# Side-chain substitutions in a minibinder against a DUF5675 protein

This site on a DUF5675 domain-containing protein from Bacteroidales poses a mixed chemical problem. Its strands present nonpolar and aromatic side chains, while the adjoining loop and helix carry positive charges and polar groups. A binder has to cover the greasy surface without leaving buried polar groups short of partners.

Target sequence: MKITIRRKIKSRDRTIGELAIDGKVMADTLELRSIDWSKEKKVAGKTAIPCGCYVLSMRWSNKFKRKMPFLENVPHFTGIMIHPGNSLEDTRGCILVGLNYYGNLVRSKTYFETLYRSVEEAMKSGEDVSVEIK

Starting binder, 73 residues: GEKTPFEKKLERMKAAKEKNGMDDKTFEKFKKAAELLYGEDKWLSFEEAKELIEKMKAMAKDDGYKEFIKEMQ

Predicted structure:
């Protein structure tokens, strides 16, 4: 299974993108500010993760009290998940999924749980799951 | 009890309706849309939800609704 996140709108404090599963767009994304990592430094709690291809694994999250989708080996970051949330207050670097409405997300739980089930089904069938952010 | 995020939004929408002289029929269309967007009680596919947002944005381009639509955001 290949999850792709295409970053579409980059502004002063946030990044809006589209999430596709195996090429089929199924959610919008909200991240913190995208930066040029060759010119800028991470600002804790305000910077989006680098573009790249990451292995996704289901790991226990103490914050959510369940297994959650983590991105492995993210440069400059630890504990990066894809999880529910509506606004920048809900992330310190994690990727939020939902429906973009004027720069924030609505219906985040609905689309997150759909993504979650798809990942679980793929892993149950023995597939590896990757996330490419571009 | 405390008001839900949608109930708080609805109060602001009602105040904006009165300020802009919006008729009840038009307001009910926006209210139904807000119930679907901010409530997760009813299933909407990603495509259905995008269509709803595009309809709301098209309505928001009417100059008579600009201030009202800010309260829905």

All structures and binding effects here are model predictions, and experiments might show otherwise. Each candidate is made from, and compared with, the best design so far, called the reference. Residues belong to the binder unless assigned to the target.

1. Under G39→N, the predicted affinity rises sharply. In the loop after helix 2, glycine makes a backbone hydrogen bond to target R107, whereas asparagine only grazes that residue. The contacts do not explain the gain, though replacing a flexible glycine may restrain the loop. This candidate becomes the reference.

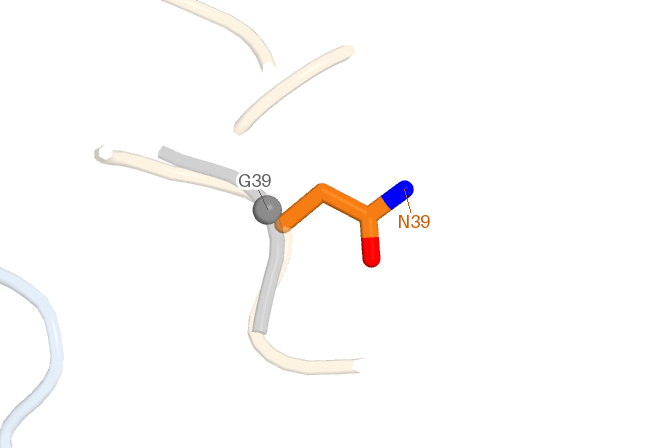
G39→N, with no target residue near enough to draw; close-ups show the old side chain in gray, the new in orange and target residues in blue. Dashes in these pictures mark polar contacts in a single prediction; the text goes by what most predictions agree on, which may be fewer bonds.

2. A49→F is likely to be very detrimental to binding. The helix 3 alanine lightly brushes target L99, R107 and Y111. Phenylalanine packs against the first two, and K50 gains a salt bridge to target D28, but E40 loses its hydrogen bond to target K109 and L44 its contacts with target R107 and Y111. The ring seems to crowd out the binder's loop.

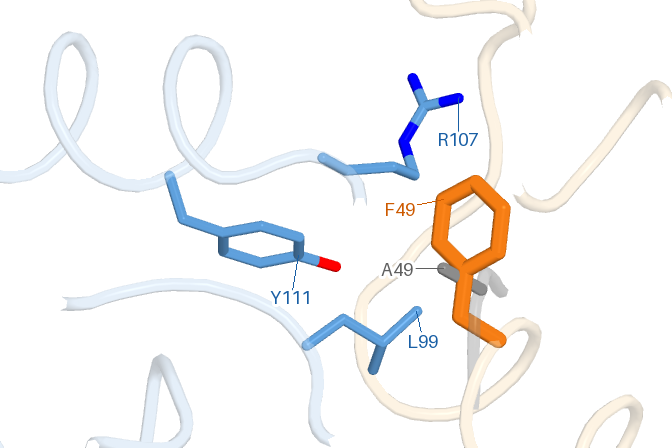
A49→F beside target L99, R107 and Y111.

3. The E40→T variant is predicted to bind far worse. This loop glutamate lies against target R107 and K109, and hydrogen-bonds to target T110 and the backbone of target K109 and T110. Threonine yields no reliable model of the complex, so the loss of reach and charge is only a plausible cause.

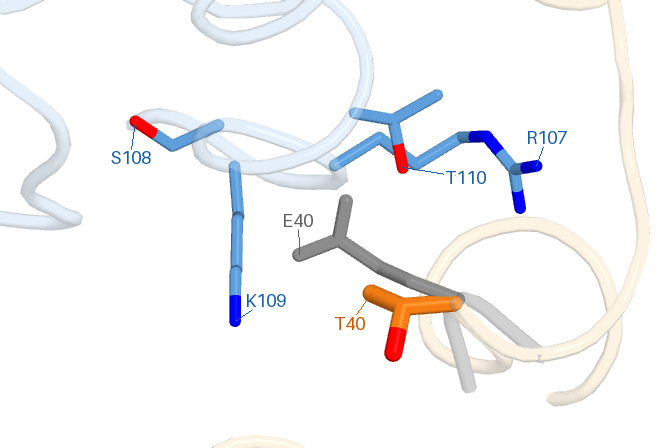
E40→T with target R107, S108, K109 and T110.

4. Judged against the reference, the F46→M variant's modelled hold is much looser. From helix 3, phenylalanine nestles among target M26, A27, D28, L99 and Y111. The variant cannot be placed with confidence, but a flexible methionine presumably stands in poorly for a broad, rigid ring.

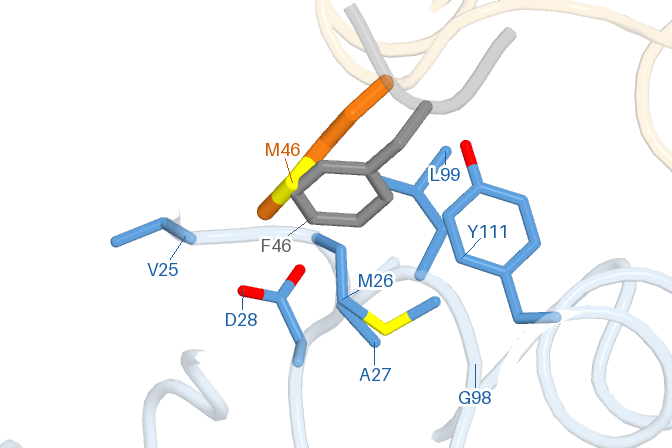
F46→M among target M26, A27, D28, L99 and Y111.

5. L37→M makes the binder a weaker one in the prediction. Both side chains reach from helix 2 to target Y101 and V106, and N39 even gains a backbone hydrogen bond to target R107. The contacts leave the decline unexplained, though leucine's branched shape may fit more snugly.

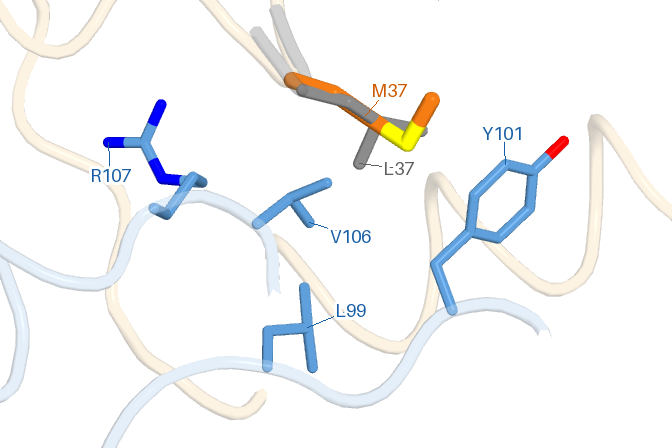
L37→M near target L99, Y101, V106 and R107.

6. With F46→E, the computed affinity falls steeply. Of the ring's contacts, glutamate keeps only a glancing one with target Y111. L37 and Y38 also come away from target Y101, and L44 loses its backbone hydrogen bond to target Y111. A carboxylate is probably costly to bury in this largely nonpolar patch, especially beside target D28.

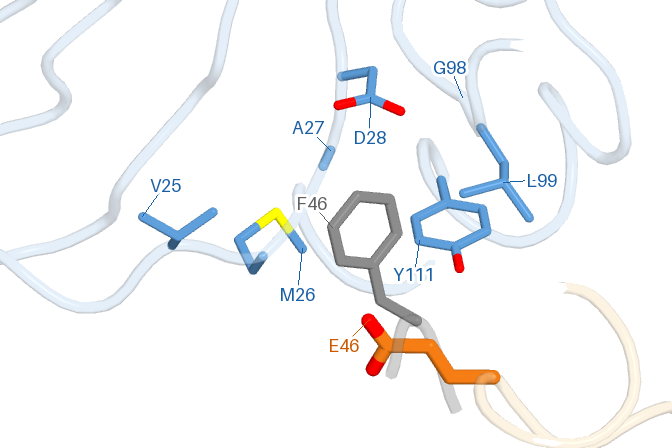
F46→E with target M26, A27, D28, L99 and Y111.

7. I69→Y is expected to benefit binding. The helix 4 isoleucine just reaches target Y102, while tyrosine has no persistent target contact. N39 gains a backbone hydrogen bond to target R107, but that also appears in the weaker candidates 2 and 5, so the cause remains unclear. Y69 joins N39 in the reference.

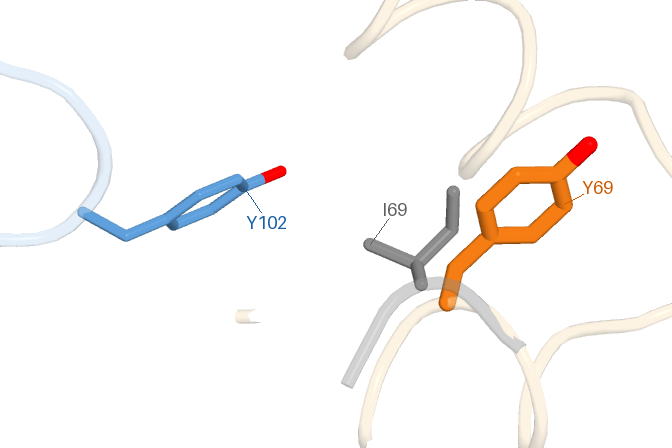
I69→Y beside target Y102.

8. The E40→P variant binds much worse in the model. Glutamate's packing and hydrogen bonds give way to a faint contact with target T110, and new packing between Y69 and target Y102 does not compensate. Proline has no polar side-chain group to take over those bonds, and it may also distort the loop.

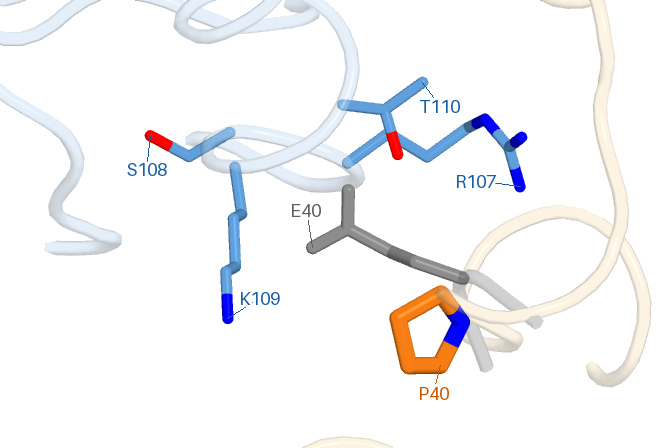
E40→P alongside target R107, S108, K109 and T110.

9. The A49→V variant's predicted hold is far looser than the reference's. Alanine sits at the edge of contact with target L99, R107 and Y111, and valine gives no trustworthy bound structure to inspect. Taken with phenylalanine, this suggests little spare room, although valine is also a poorer helix former.

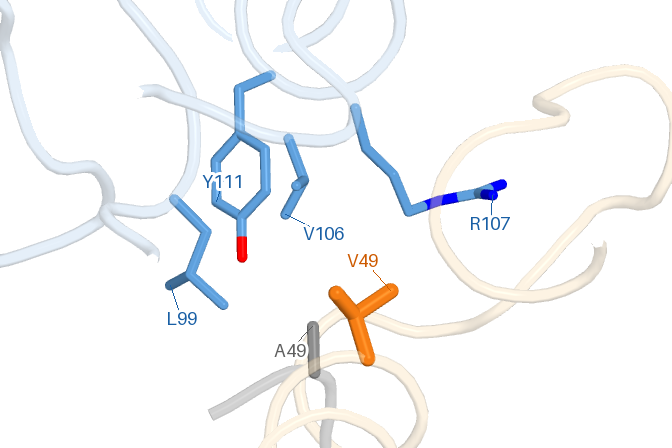
A49→V near target L99, V106, R107 and Y111.

10. N20→H makes no appreciable difference to predicted binding. Neither side chain at this helix 1 position keeps a contact with the target, which is consistent with a tolerant site outside the interface. The reference retains asparagine.

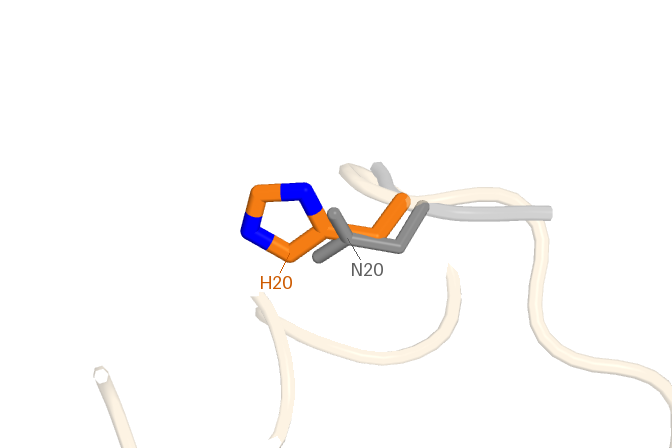
N20→H, with no target residue close enough to show.

11. Under E54→K, the modelled affinity moves upward. Neither residue at this helix 3 position steadily touches the target. Elsewhere, L37 gains a backbone hydrogen bond to target R107, and Y69 hydrogen-bonds to target Y101 and rests against target Y102, which K57 releases. The effect looks indirect, perhaps a charge-driven adjustment of the binder's helices. The reference now carries N39, K54 and Y69.

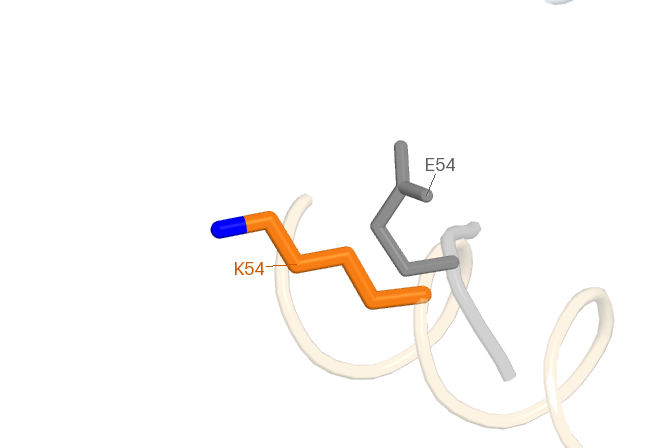
E54→K, with no target residue within drawing range.

12. F46→L is likely to harm binding severely. Leucine still meets target M26, L99 and Y111, but not target A27 or D28. The backbone hydrogen bonds from L44 and S45 to target Y111 disappear, as does the bond from Y69 to target Y101. Hydrophobicity alone seems insufficient without the ring's reach and flat shape.

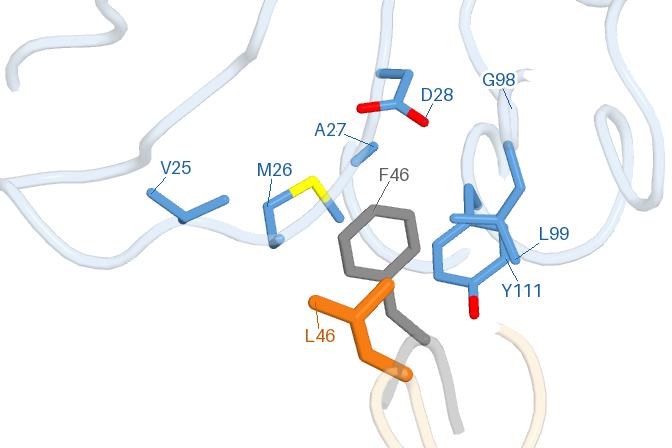
F46→L amid target M26, A27, D28, L99 and Y111.

13. The K50→L variant is computed to bind worse. Lysine and leucine both lean on target L99 from helix 3, so the contacts offer no explanation. The positive charge may be useful near target D28, but the reference shows no salt bridge there.

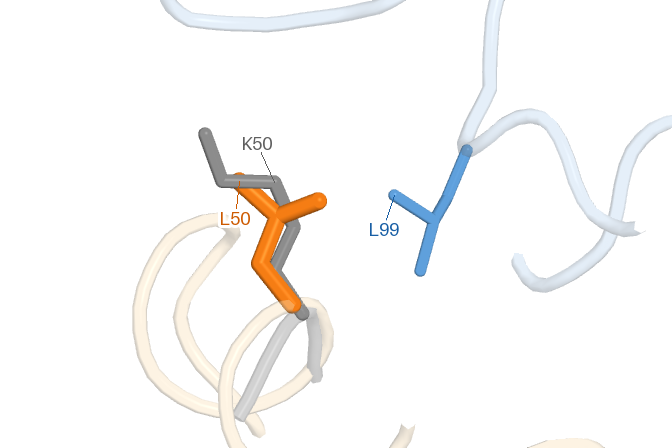
K50→L next to target L99.

14. Compared with the reference, the E40→S variant's expected grip is looser. Serine makes just a backbone hydrogen bond to target T110, and L37 loses its bond to target R107. Glutamate's advantage plausibly lies in placing a carboxylate at the start of a target helix, where exposed backbone amides welcome a negative charge.

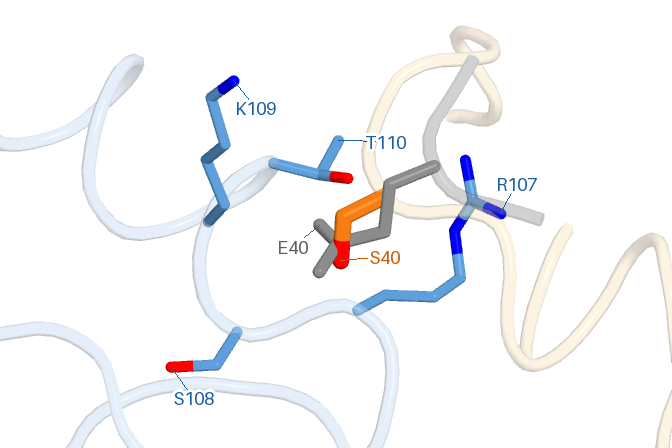
E40→S near target R107, S108, K109 and T110.

15. F46→H makes predicted binding much weaker. Histidine contacts target M26, A27 and Y111 and hydrogen-bonds to the last, but gives up target D28 and L99. L37 loses its contacts with target V106 and R107, and L44 its bond to target Y111. Aromatic character is apparently not enough when the ring is smaller and more polar.

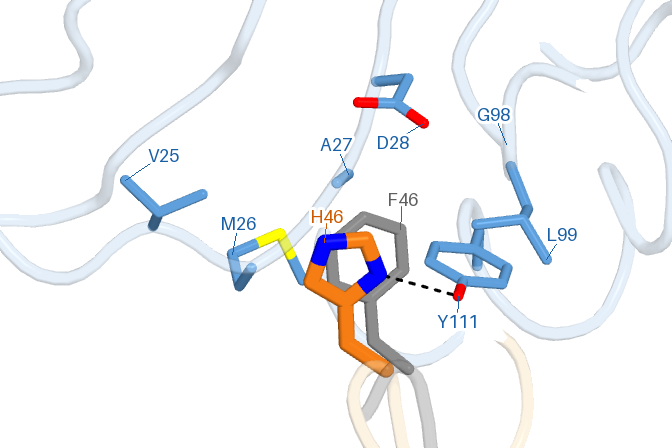
F46→H beside target M26, A27, D28, L99 and Y111.

16. With Q73→V, the computed affinity drops sharply. The C-terminal glutamine lies against target Y101 and Y102 and hydrogen-bonds to the former. Valine preserves the packing but not the bond, and L37 loses its backbone bond to target R107. The polar amide therefore seems to matter even at the chain's end.

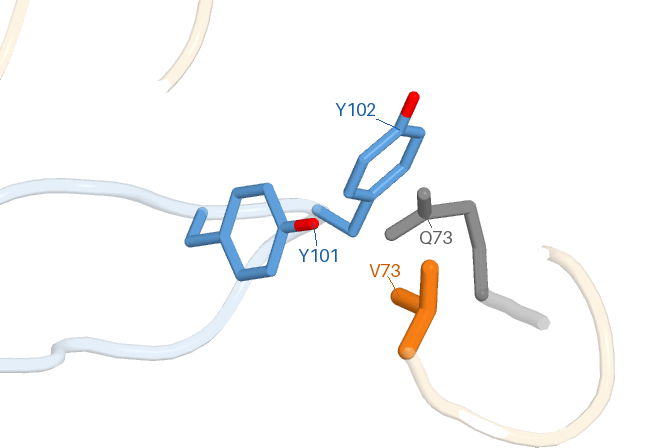
Q73→V with target Y101 and Y102.

17. I53→Y is expected to be strongly detrimental to binding. The helix 3 isoleucine spans target L99 and Y101. Tyrosine trades target L99 for target Y102, to whose backbone it hydrogen-bonds. Meanwhile Y69 and Q73 lose their bonds to target Y101, and L37 leaves target V106, suggesting that the larger ring disrupts its neighbours.

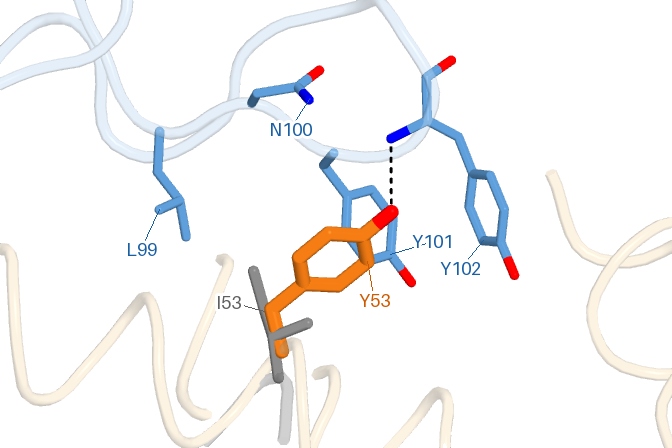
I53→Y among target L99, N100, Y101 and Y102.

18. The I53→L variant is predicted to bind less well. Leucine keeps the contacts with target L99 and Y101, and Y38 picks up packing against that tyrosine, but Y69 loses its hydrogen bond to it. Moving the side-chain branch may be enough to disturb the local fit.

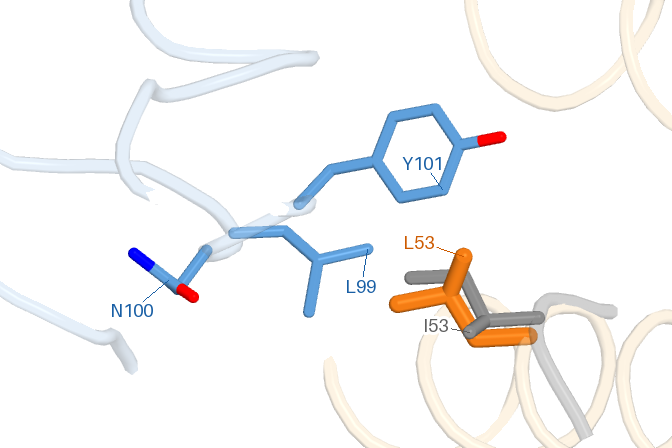
I53→L near target L99, N100 and Y101.

19. Against the reference, the L37→Y variant's modelled hold is much looser. Tyrosine still covers target Y101 and V106, but the backbone hydrogen bond to target R107 goes, and Y69 switches its bond from target Y101 to target Y102. As with methionine, keeping the same packing partners apparently does not reproduce leucine's fit.

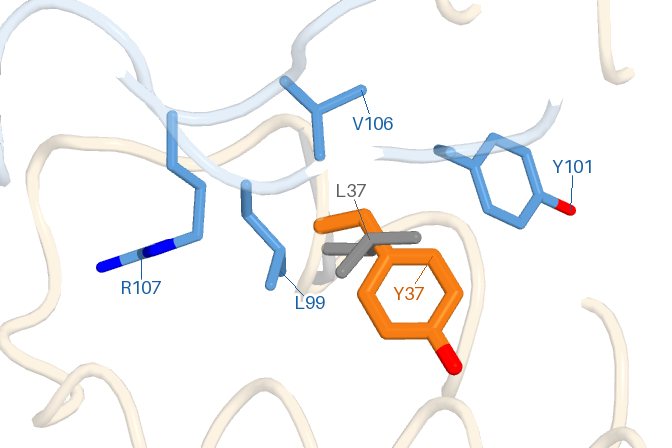
L37→Y beside target L99, Y101, V106 and R107.

The best design overall is candidate 11, which carries G39→N + E54→K + I69→Y. It is predicted to bind far better than the start, and its interface is modelled with confidence.

Final sequence: GEKTPFEKKLERMKAAKEKNGMDDKTFEKFKKAAELLYNEDKWLSFEEAKELIKKMKAMAKDDGYKEFYKEMQ

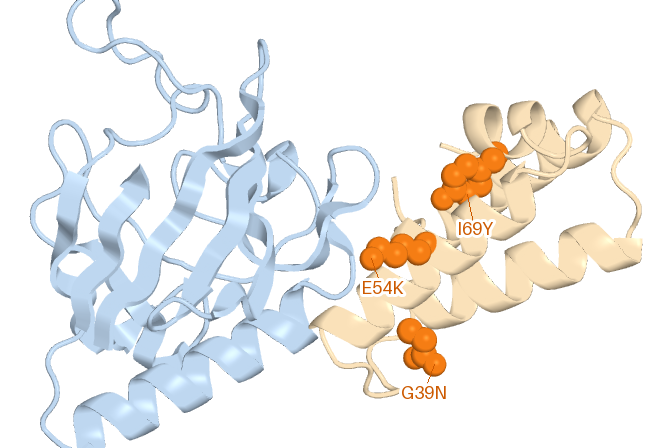
The whole final complex, with the target in pale blue, the binder in pale orange and the side chains that differ from the start as orange spheres.

For this target, the predictions favor closely fitted nonpolar side chains beside a hydrogen-bonding loop. Position 46 prefers phenylalanine, a large nonpolar ring against target M26, A27, D28, L99 and Y111, with methionine, leucine, histidine and glutamate all far behind. L37 and I53 supply branched aliphatic packing across target L99, Y101 and V106, where conservative replacements cost predicted affinity and tyrosine costs more. Position 49 is best left as a small alanine.

On the polar side, the models favor a long, acidic glutamate at position 40, facing target K109 and T110. Around it, L36, L37, N39 and K42 make backbone hydrogen bonds to target R107, as L44 and S45 do to target Y111. Y69 and Q73 combine packing against target Y102 with hydrogen bonds to target Y101. Asparagine at 39 and lysine at 50 and 54 are also preferred to the alternatives examined, for reasons the direct contacts leave open. The predictions argue against shortening E40, removing the amide of Q73, putting polarity in place of F46, or adding bulk at 37, 49 or 53, where new contacts come at the expense of existing ones.